Mutating a nanobody against a VOC family protein

The target is a VOC family protein from Streptomyces: MSALDFYAHVATRGDALGAGLGADPDAWEAVLGAQCLDVPGGGLLRRDYGLVEINFSVGQPGRQGRMACFGFGVKIQPLLYVPSADMVPPALTQKHGDFATRVRFGELQAAILALGHTIELDTDNTSRDTDCYRVSDSAARIHVITDPDPYGSGAPDPDGHQVGDVWSIDL

The starting binder is a nanobody, numbered sequentially along its chain: QVQLVESGGGLVQPRGSLRLSCAASGFTFSINYMSWYRQAPGKEREMVSTISIFLGITNYSDSVKGRFTISRDNAKNTVYLHMNSLKPEDTAVYYCNARSPLRGPWGQGTQVTVSS

Computed backbone of the complex, before any changes:
Amino acid sequence: MSALDFYAHVATRGDALGAGLGADPDAWEAVLGAQCLDVPGGGLLRRDYGLVEINFSVGQPGRQGRMACFGFGVKIQPLLYVPSADMVPPALTQKHGDFATRVRFGELQAAILALGHTIELDTDNTSRDTDCYRVSDSAARIHVITDPDPYGSGAPDPDGHQVGDVWSIDL
Amino acid sequence: QVQLVESGGGLVQPRGSLRLSCAASGFTFSINYMSWYRQAPGKEREMVSTISIFLGITNYSDSVKGRFTISRDNAKNTVYLHMNSLKPEDTAVYYCNARSPLRGPWGQGTQVTVSS
Repeated sequence: MSALDFYAHVATRGDALGAGLGADPDAWEAVLGAQCLDVPGGGLLRRDYGLVEINFSVGQPGRQGRMACFGFGVKIQPLLYVPSADMVPPALTQKHGDFATRVRFGELQAAILALGHTIELDTDNTSRDTDCYRVSDSAARIHVITDPDPYGSGAPDPDGHQVGDVWSIDL
Repeated sequence: QVQLVESGGGLVQPRGSLRLSCAASGFTFSINYMSWYRQAPGKEREMVSTISIFLGITNYSDSVKGRFTISRDNAKNTVYLHMNSLKPEDTAVYYCNARSPLRGPWGQGTQVTVSS
């Protein structure tokens, strides 16, 4: 299974190796490992694996409960300048192989369509420098670069972004 | 890269209010989550509040729930933290982070001091 298969799976199924929205911190650790940075905040927890970043909170008011994931993201853009060995949890490289520094939206879109999902522009979350896409039957959003000169300076983007690069996949 | 500038801190009396701002530039609304953190002297940085940029879902730490409100203004590329009913224990440098707490970037922060 490739890294592209991983990204398409997250975008369509909303999980990383079986952990997703509603999973507790132990369930996420079981699939991604213990090598992460945690920042707690009394009923909140932010967990950072590099490529995957996870937000947890205790349950809804009136339902005192366990801490559970209310959102996570796959942060692809930093692969342009951070070595994949420092960004990608070993569990993902073991299953999906090498993670390329760049993911092109055309390739990700084709993989998602091949899985039987459709993609459309989410105009409410599109910005000047990115487009946001939603995937059918999924809570995921895909952010794609449309302007590599976000400062309007005429200078090249120092991180090497290109139009059509996938920035992130977020739930 | 995303650049973040926090502002709006200051000295305030107990039960007072402040509105913090986090202005982001660069790829501003490709960011799915914007979070406020705080760090008091000699303490670890702690998470205060988070907003999902594209879904508008908000979450708060137990110590601020009911007193603080996080919101966004897409047109200004800015996230706000409106702080009400301030207590001396809210005294800290407040930081916003739109990226990785592990890798940053972190802003300079804005000092909030609640006198007794």

Nothing here is measured in a laboratory; all structures and binding outcomes are computed predictions.

Q: In the first trial, does Gly26Val leave the binder binding better or worse than the reference, which is the best design so far and for now the starting one?

A: Worse, by prediction. Gly26, in CDR1, only grazes target Asp129, Pro150 and Tyr151. Valine rests against Tyr151, but binder Gln1 loses its backbone hydrogen bond to that residue and binder Phe27 leaves target Trp167. These losses seem to outweigh a new hydrogen bond from binder Ser35 to target Arg46.

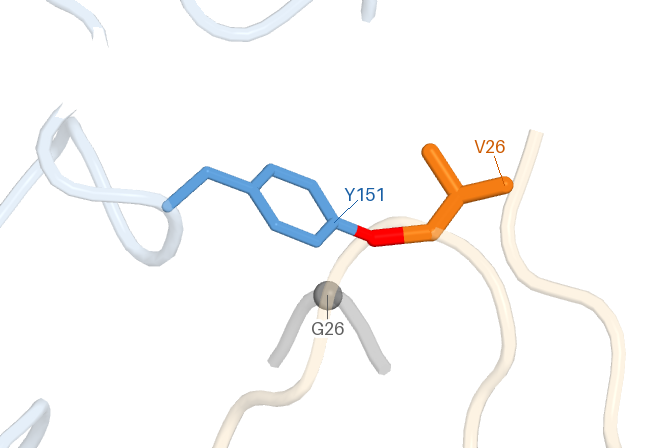
Gly26Val near target Tyr151, with the old binder laid onto the new pose; in close-ups the old side chain is gray, the new one orange and target residues blue. Each close-up shows one of several predicted models, with close polar atoms joined by dashes; a bond that most other predictions lack is treated as absent in the text.

Q: Would Gly26Pro with Ser30Asn be a setback for binding?

A: Not really; predicted binding is about unchanged. Proline meets target Tyr151, while Asn30, also in CDR1, keeps serine's contact with target Thr130 but not with Trp167. Gains and losses may cancel, and the reference stays.

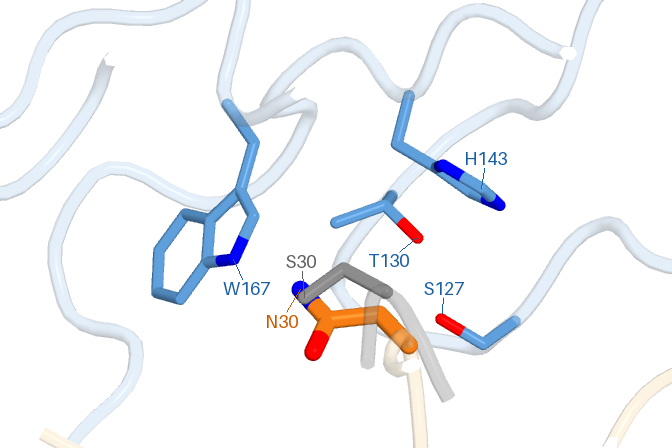
Ser30Asn beside target Ser127, Thr130, His143 and Trp167.

Q: Could Gly26Asp give the binder a tighter hold?

A: No, the predicted hold is far looser, and the binder has no reliable placement. Aspartate brings a negative charge to a position near target Asp129, so repulsion is a plausible cause.

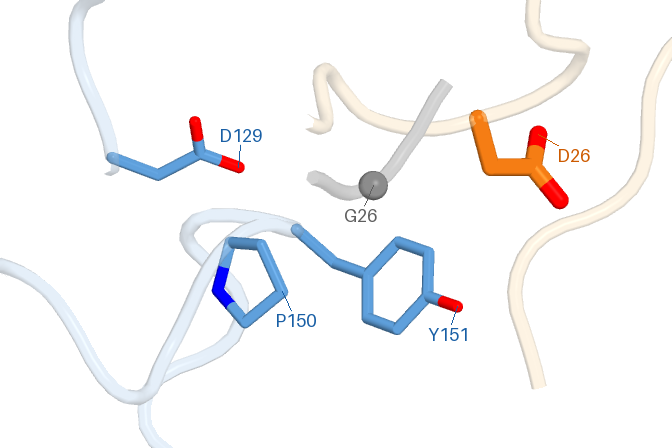
Gly26Asp laid onto the reference pose, near target Asp129, Pro150 and Tyr151.

Q: Do Ser30Arg, Tyr33Lys, Asn59Thr and Pro101Asp together compromise binding?

A: Yes, severely in the prediction, which finds no dependable pose. In the reference, Asn59 in CDR2 hydrogen-bonds to target Ser57, and Pro101 in CDR3 lies against target Val39, Arg46 and Asp48. An aspartate there might repel Asp48, but no single mutation can be blamed.

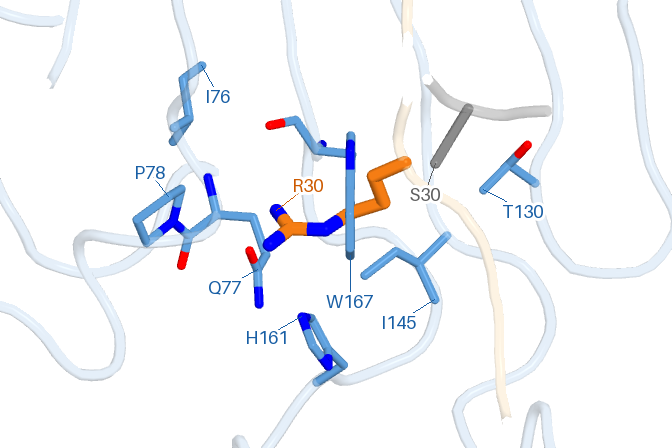
Ser30Arg laid onto the reference pose, with target residues including Gln77, Thr130 and Trp167.

Q: Is the variant with Gly26Thr and Ser30Phe predicted to be the better binder?

A: No, it is predicted far worse. Threonine touches target Tyr151, while Phe30 trades target Thr130 and Trp167 for Ser127. Farther away, binder Pro101 comes off target Arg46 and Asp48, suggesting that the disturbance spreads to CDR3.

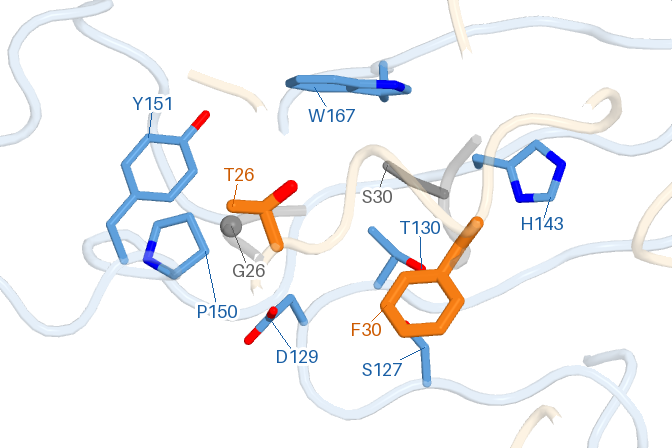
Ser30Phe and Gly26Thr, with target residues including Ser127, Thr130, Tyr151 and Trp167.

Q: With Asn32Thr, Ile53His, Ser100His and Leu102Val, how does the binder compare with the reference?

A: It binds far worse, as modelled, and its position is left uncertain. The replaced Asn32 hydrogen-bonds to target Asp170, while Ser100 and the backbone of Leu102 do so to target Asp48. Disturbing both acidic sites at once may be too costly.

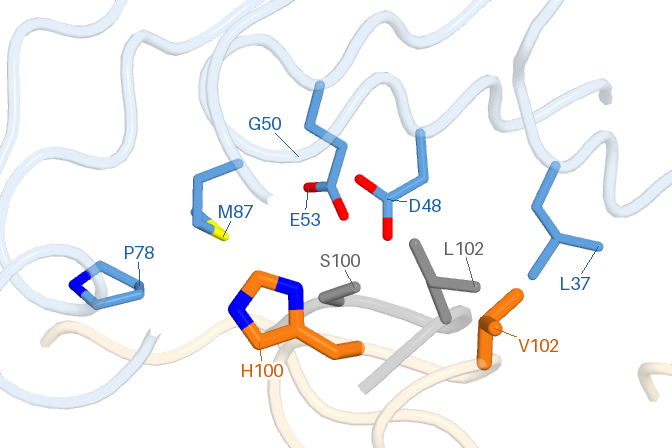
Ser100His and Leu102Val, with target residues including Leu37, Asp48 and Glu53.

Q: Would combining Gly26Gln, Asn59Tyr, Ser100Leu and Arg103Gly set binding back?

A: Probably; predicted binding is much worse, and no trustworthy complex emerges. Leucine's side chain cannot reproduce Ser100's hydrogen bond to target Asp48. Glycine removes the Arg103 side chain that lies on target Val82 and Met87 and bonds to the Asp86 backbone. Each mutation's share is unknown.

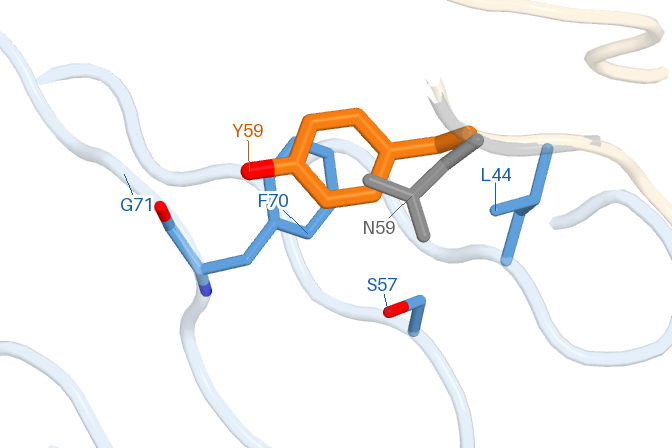
Asn59Tyr laid onto the reference pose, near target Leu44, Ser57, Phe70 and Gly71.

Q: Could Phe27Tyr, Tyr33Ile, Pro101Ile and Leu102Lys tighten the hold?

A: No, the computed hold is far looser, without a credible pose. In the reference, Phe27 sits among target Asp129, Ile145, Pro150 and Trp167, and Leu102 covers target Leu37. Adding a hydroxyl and a charge to these largely nonpolar contacts may hurt, though neither is tested alone.

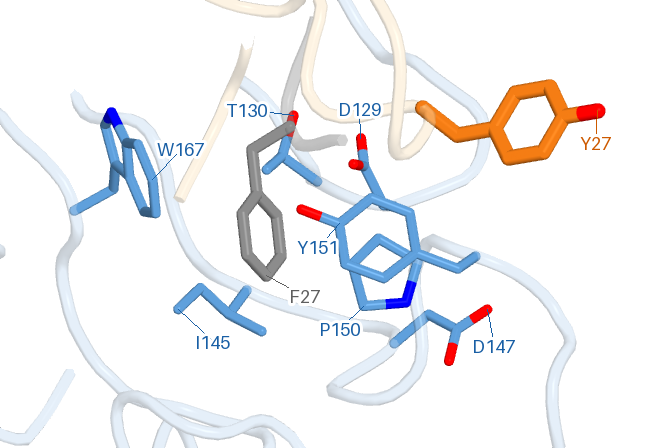
Phe27Tyr laid onto the reference pose, with target residues including Asp129, Ile145, Pro150 and Trp167.

Q: Does Ser30Gly compromise binding?

A: It doesn't; it strengthens predicted binding. Serine lies against target Thr130 and Trp167, whereas glycine only brushes Trp167. However, neighbouring binder Phe29 now settles onto target Ile145 and Trp167, so glycine may let the loop rearrange to bury that ring. This variant becomes the reference.

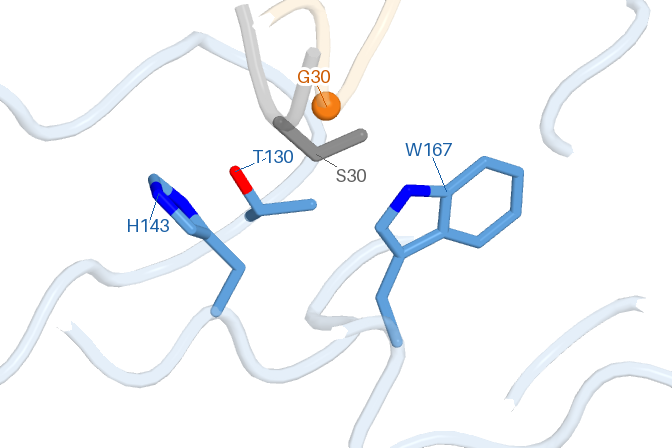
Ser30Gly beside target Thr130, His143 and Trp167.

Q: Is the variant with Phe29Pro and Leu102Phe expected to bind better?

A: No, it is predicted worse. Phe29 spans target Asp129, Thr130, Ile145, Pro150 and Trp167, but proline retains only Trp167. Phe102 still contacts target Leu37 and Asp48, yet lacks leucine's backbone hydrogen bond to Asp48. Either loss could matter, despite new backbone bonds from binder Thr28 to target Ser127 and Asp129.

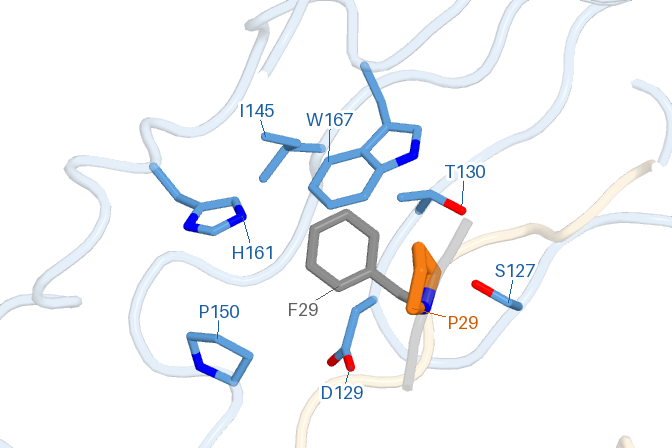
Phe29Pro, with target residues including Thr130, Ile145, Pro150 and Trp167.

Q: Does Ser100Met leave the binder stronger or weaker than the reference?

A: Weaker, in the prediction. Serine's hydrogen bond to target Asp48 disappears, and methionine merely skims target Arg46 and Lys75. Some CDR1 contacts also fall away. A small hydroxyl apparently suits this carboxylate better than a long nonpolar chain.

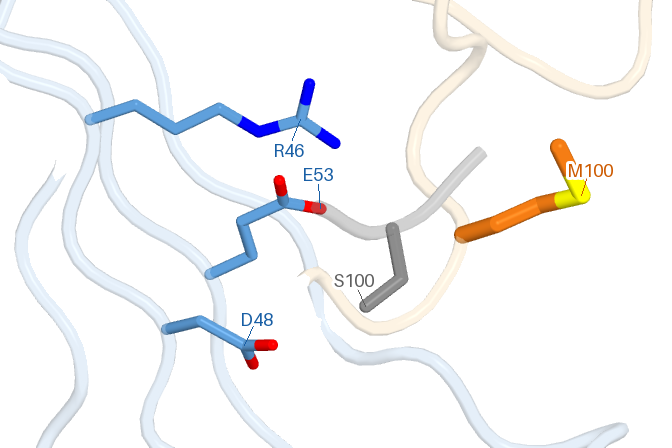
Ser100Met near target Arg46, Asp48 and Glu53.

Q: Would Phe29Pro with Arg99Gly be a setback?

A: Not really; computed binding is about level, and the reference stays. Pro29 touches target Thr130, Ile145 and Trp167, and adds a backbone hydrogen bond to Trp167. Gly99, in CDR3, gives up arginine's contact with Trp167 but preserves the backbone bond to target Arg46, which needs no side chain.

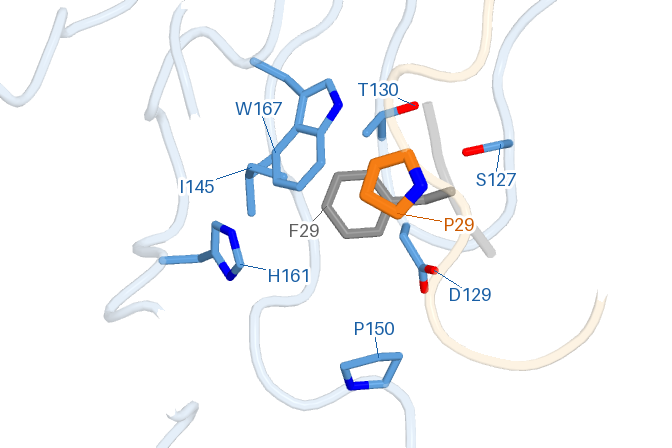
Phe29Pro, with target residues including Thr130, Ile145 and Trp167.

Q: Could Arg99Val give a tighter hold?

A: No, a looser one is predicted. Valine loses both the contact with target Trp167 and the backbone bond to target Arg46, bonding to target Lys75 instead. Since the glycine variant keeps the Arg46 bond and holds level, backbone placement may matter more here than charge.

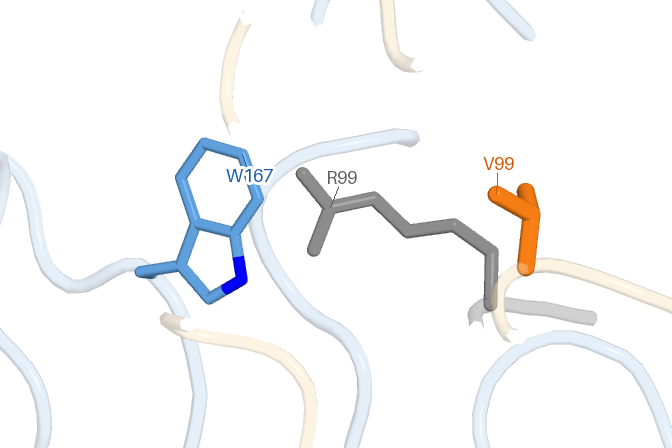
Arg99Val beside target Trp167.

Q: Do Phe29Pro and Phe54Glu together compromise binding?

A: They don't; modelled binding improves. Pro29 again forms a backbone bond to target Trp167. In CDR2, Phe54 lies against target Asn125, Arg141 and His143; glutamate keeps the Asn125 contact and hydrogen-bonds to His143. An acid plausibly suits this polar, basic patch, although its effect is not isolated. Both mutations enter the reference.

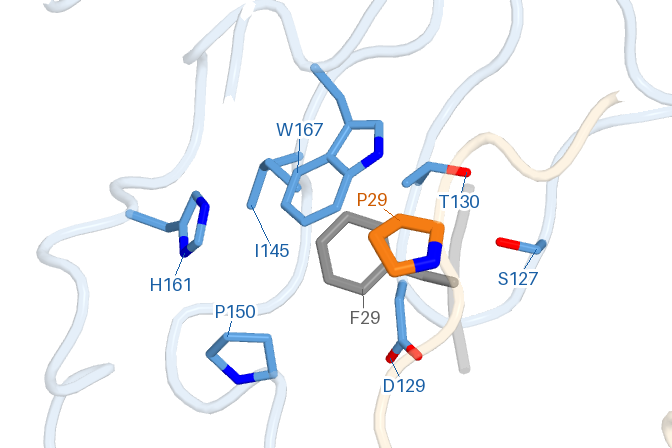
Phe29Pro, with target residues including Asp129, Thr130 and Trp167.

Q: Is the variant with Pro29Lys, Asn59Arg, Pro101Val and Arg103Pro predicted to be the better binder?

A: No, it is predicted much worse. Lys29 leaves target Thr130 and Trp167 for Ser127, and Arg59 keeps asparagine's hydrogen bond to target Ser57 but not to Gln60. Val101 loses target Arg46, Pro103 loses target Met87, and binder Leu102 between them releases target Leu37 and Asp48. The end of CDR3 appears to peel away.

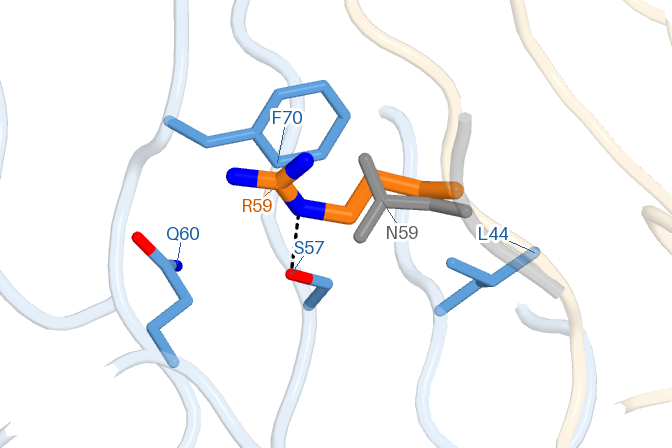
Asn59Arg near target Leu44, Ser57, Gln60 and Phe70.

Q: With Ser100Tyr, does the binder grip the target more or less firmly than the reference does?

A: Less firmly, by prediction. Tyrosine leans on target Lys75 rather than hydrogen-bonding to Asp48, while binder Pro101 loses target Asp48 and binder Arg103 loses target Met87. A hydroxyl alone seems insufficient; it probably needs serine's short reach.

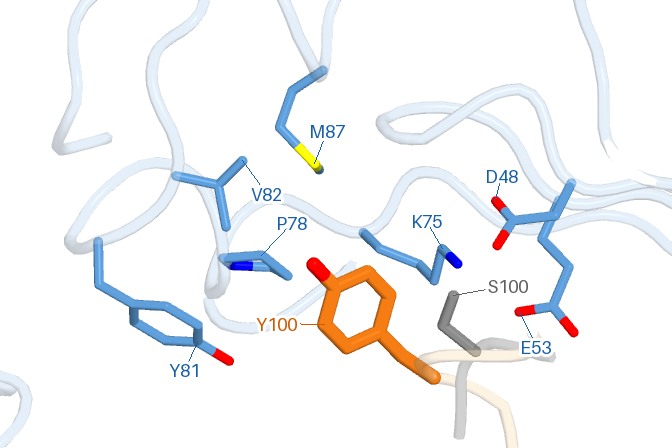
Ser100Tyr, with target residues including Asp48, Lys75 and Met87.

Q: Would Pro29Gly, Gly30Tyr, Ile31Thr and Ile57Ser together set binding back?

A: No, they improve predicted binding. Gly29 gives up proline's contacts and makes a backbone bond to target Asp129. Tyr30, replacing a glycine with only faint contacts, lies against target His143 and Asp170 and takes over the backbone bond to Trp167. Binder positions 31 and 57 have no lasting target contact before or after. The earlier Phe30 variant fares badly with Phe29 beside it, so a flexible neighbour may help a ring fit, though no mutation is isolated. This variant becomes the reference.

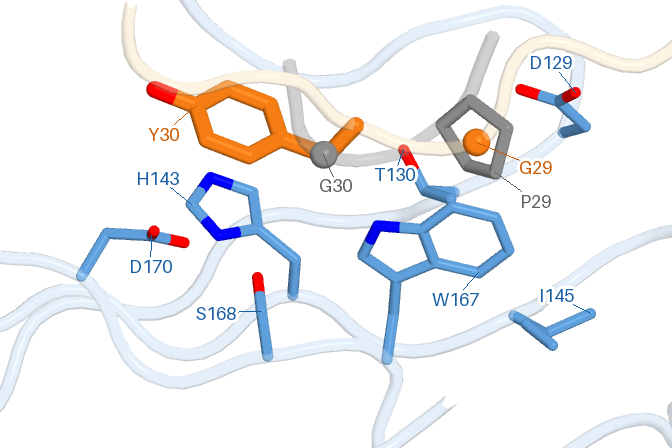
Gly30Tyr and Pro29Gly, with target residues including Asp129, His143, Trp167 and Asp170.

That last variant is the best overall, with a confidently modelled interface and far better predicted binding than the start. It carries Phe29Gly, Ser30Tyr, Ile31Thr, Phe54Glu and Ile57Ser: QVQLVESGGGLVQPRGSLRLSCAASGFTGYTNYMSWYRQAPGKEREMVSTISIELGSTNYSDSVKGRFTISRDNAKNTVYLHMNSLKPEDTAVYYCNARSPLRGPWGQGTQVTVSS

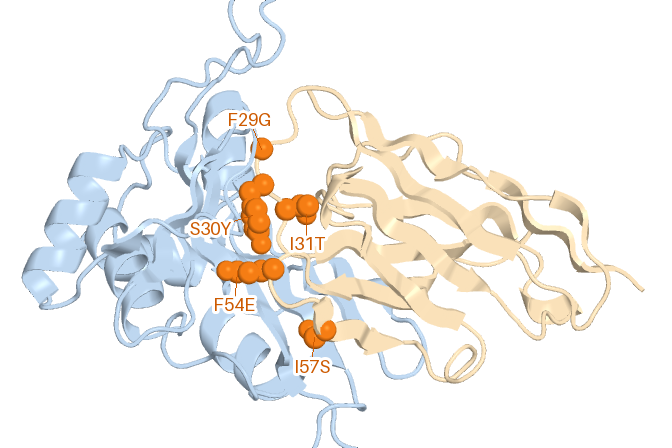
The whole final complex, with the target pale blue, the binder pale orange and side chains that differ from the start as orange spheres.

The predictions favor preserving CDR3's grip on target Arg46 and Asp48: a backbone bond from binder position 99, a small hydrogen-bonding serine at 100, then Pro101, nonpolar Leu102 on target Leu37, and Arg103 reaching target Val82, Asp86 and Met87. In CDR1 they favor aromatic Phe27 against target Pro150 and Trp167, with flexible Gly29 paired with Tyr30. In CDR2 they favor acidic Glu54, which finally forms a salt bridge with target Arg141, and polar Asn59 bonding to target Ser57 and Gln60. Binder framework residues Met47 and Asp62 add backbone bonds to target Pro40 and Gly42, though neither is varied.

The predictions disfavor aspartate or valine at binder position 26, valine at 99, bulky side chains at 100, and combinations that pull CDR3 away from target Asp48.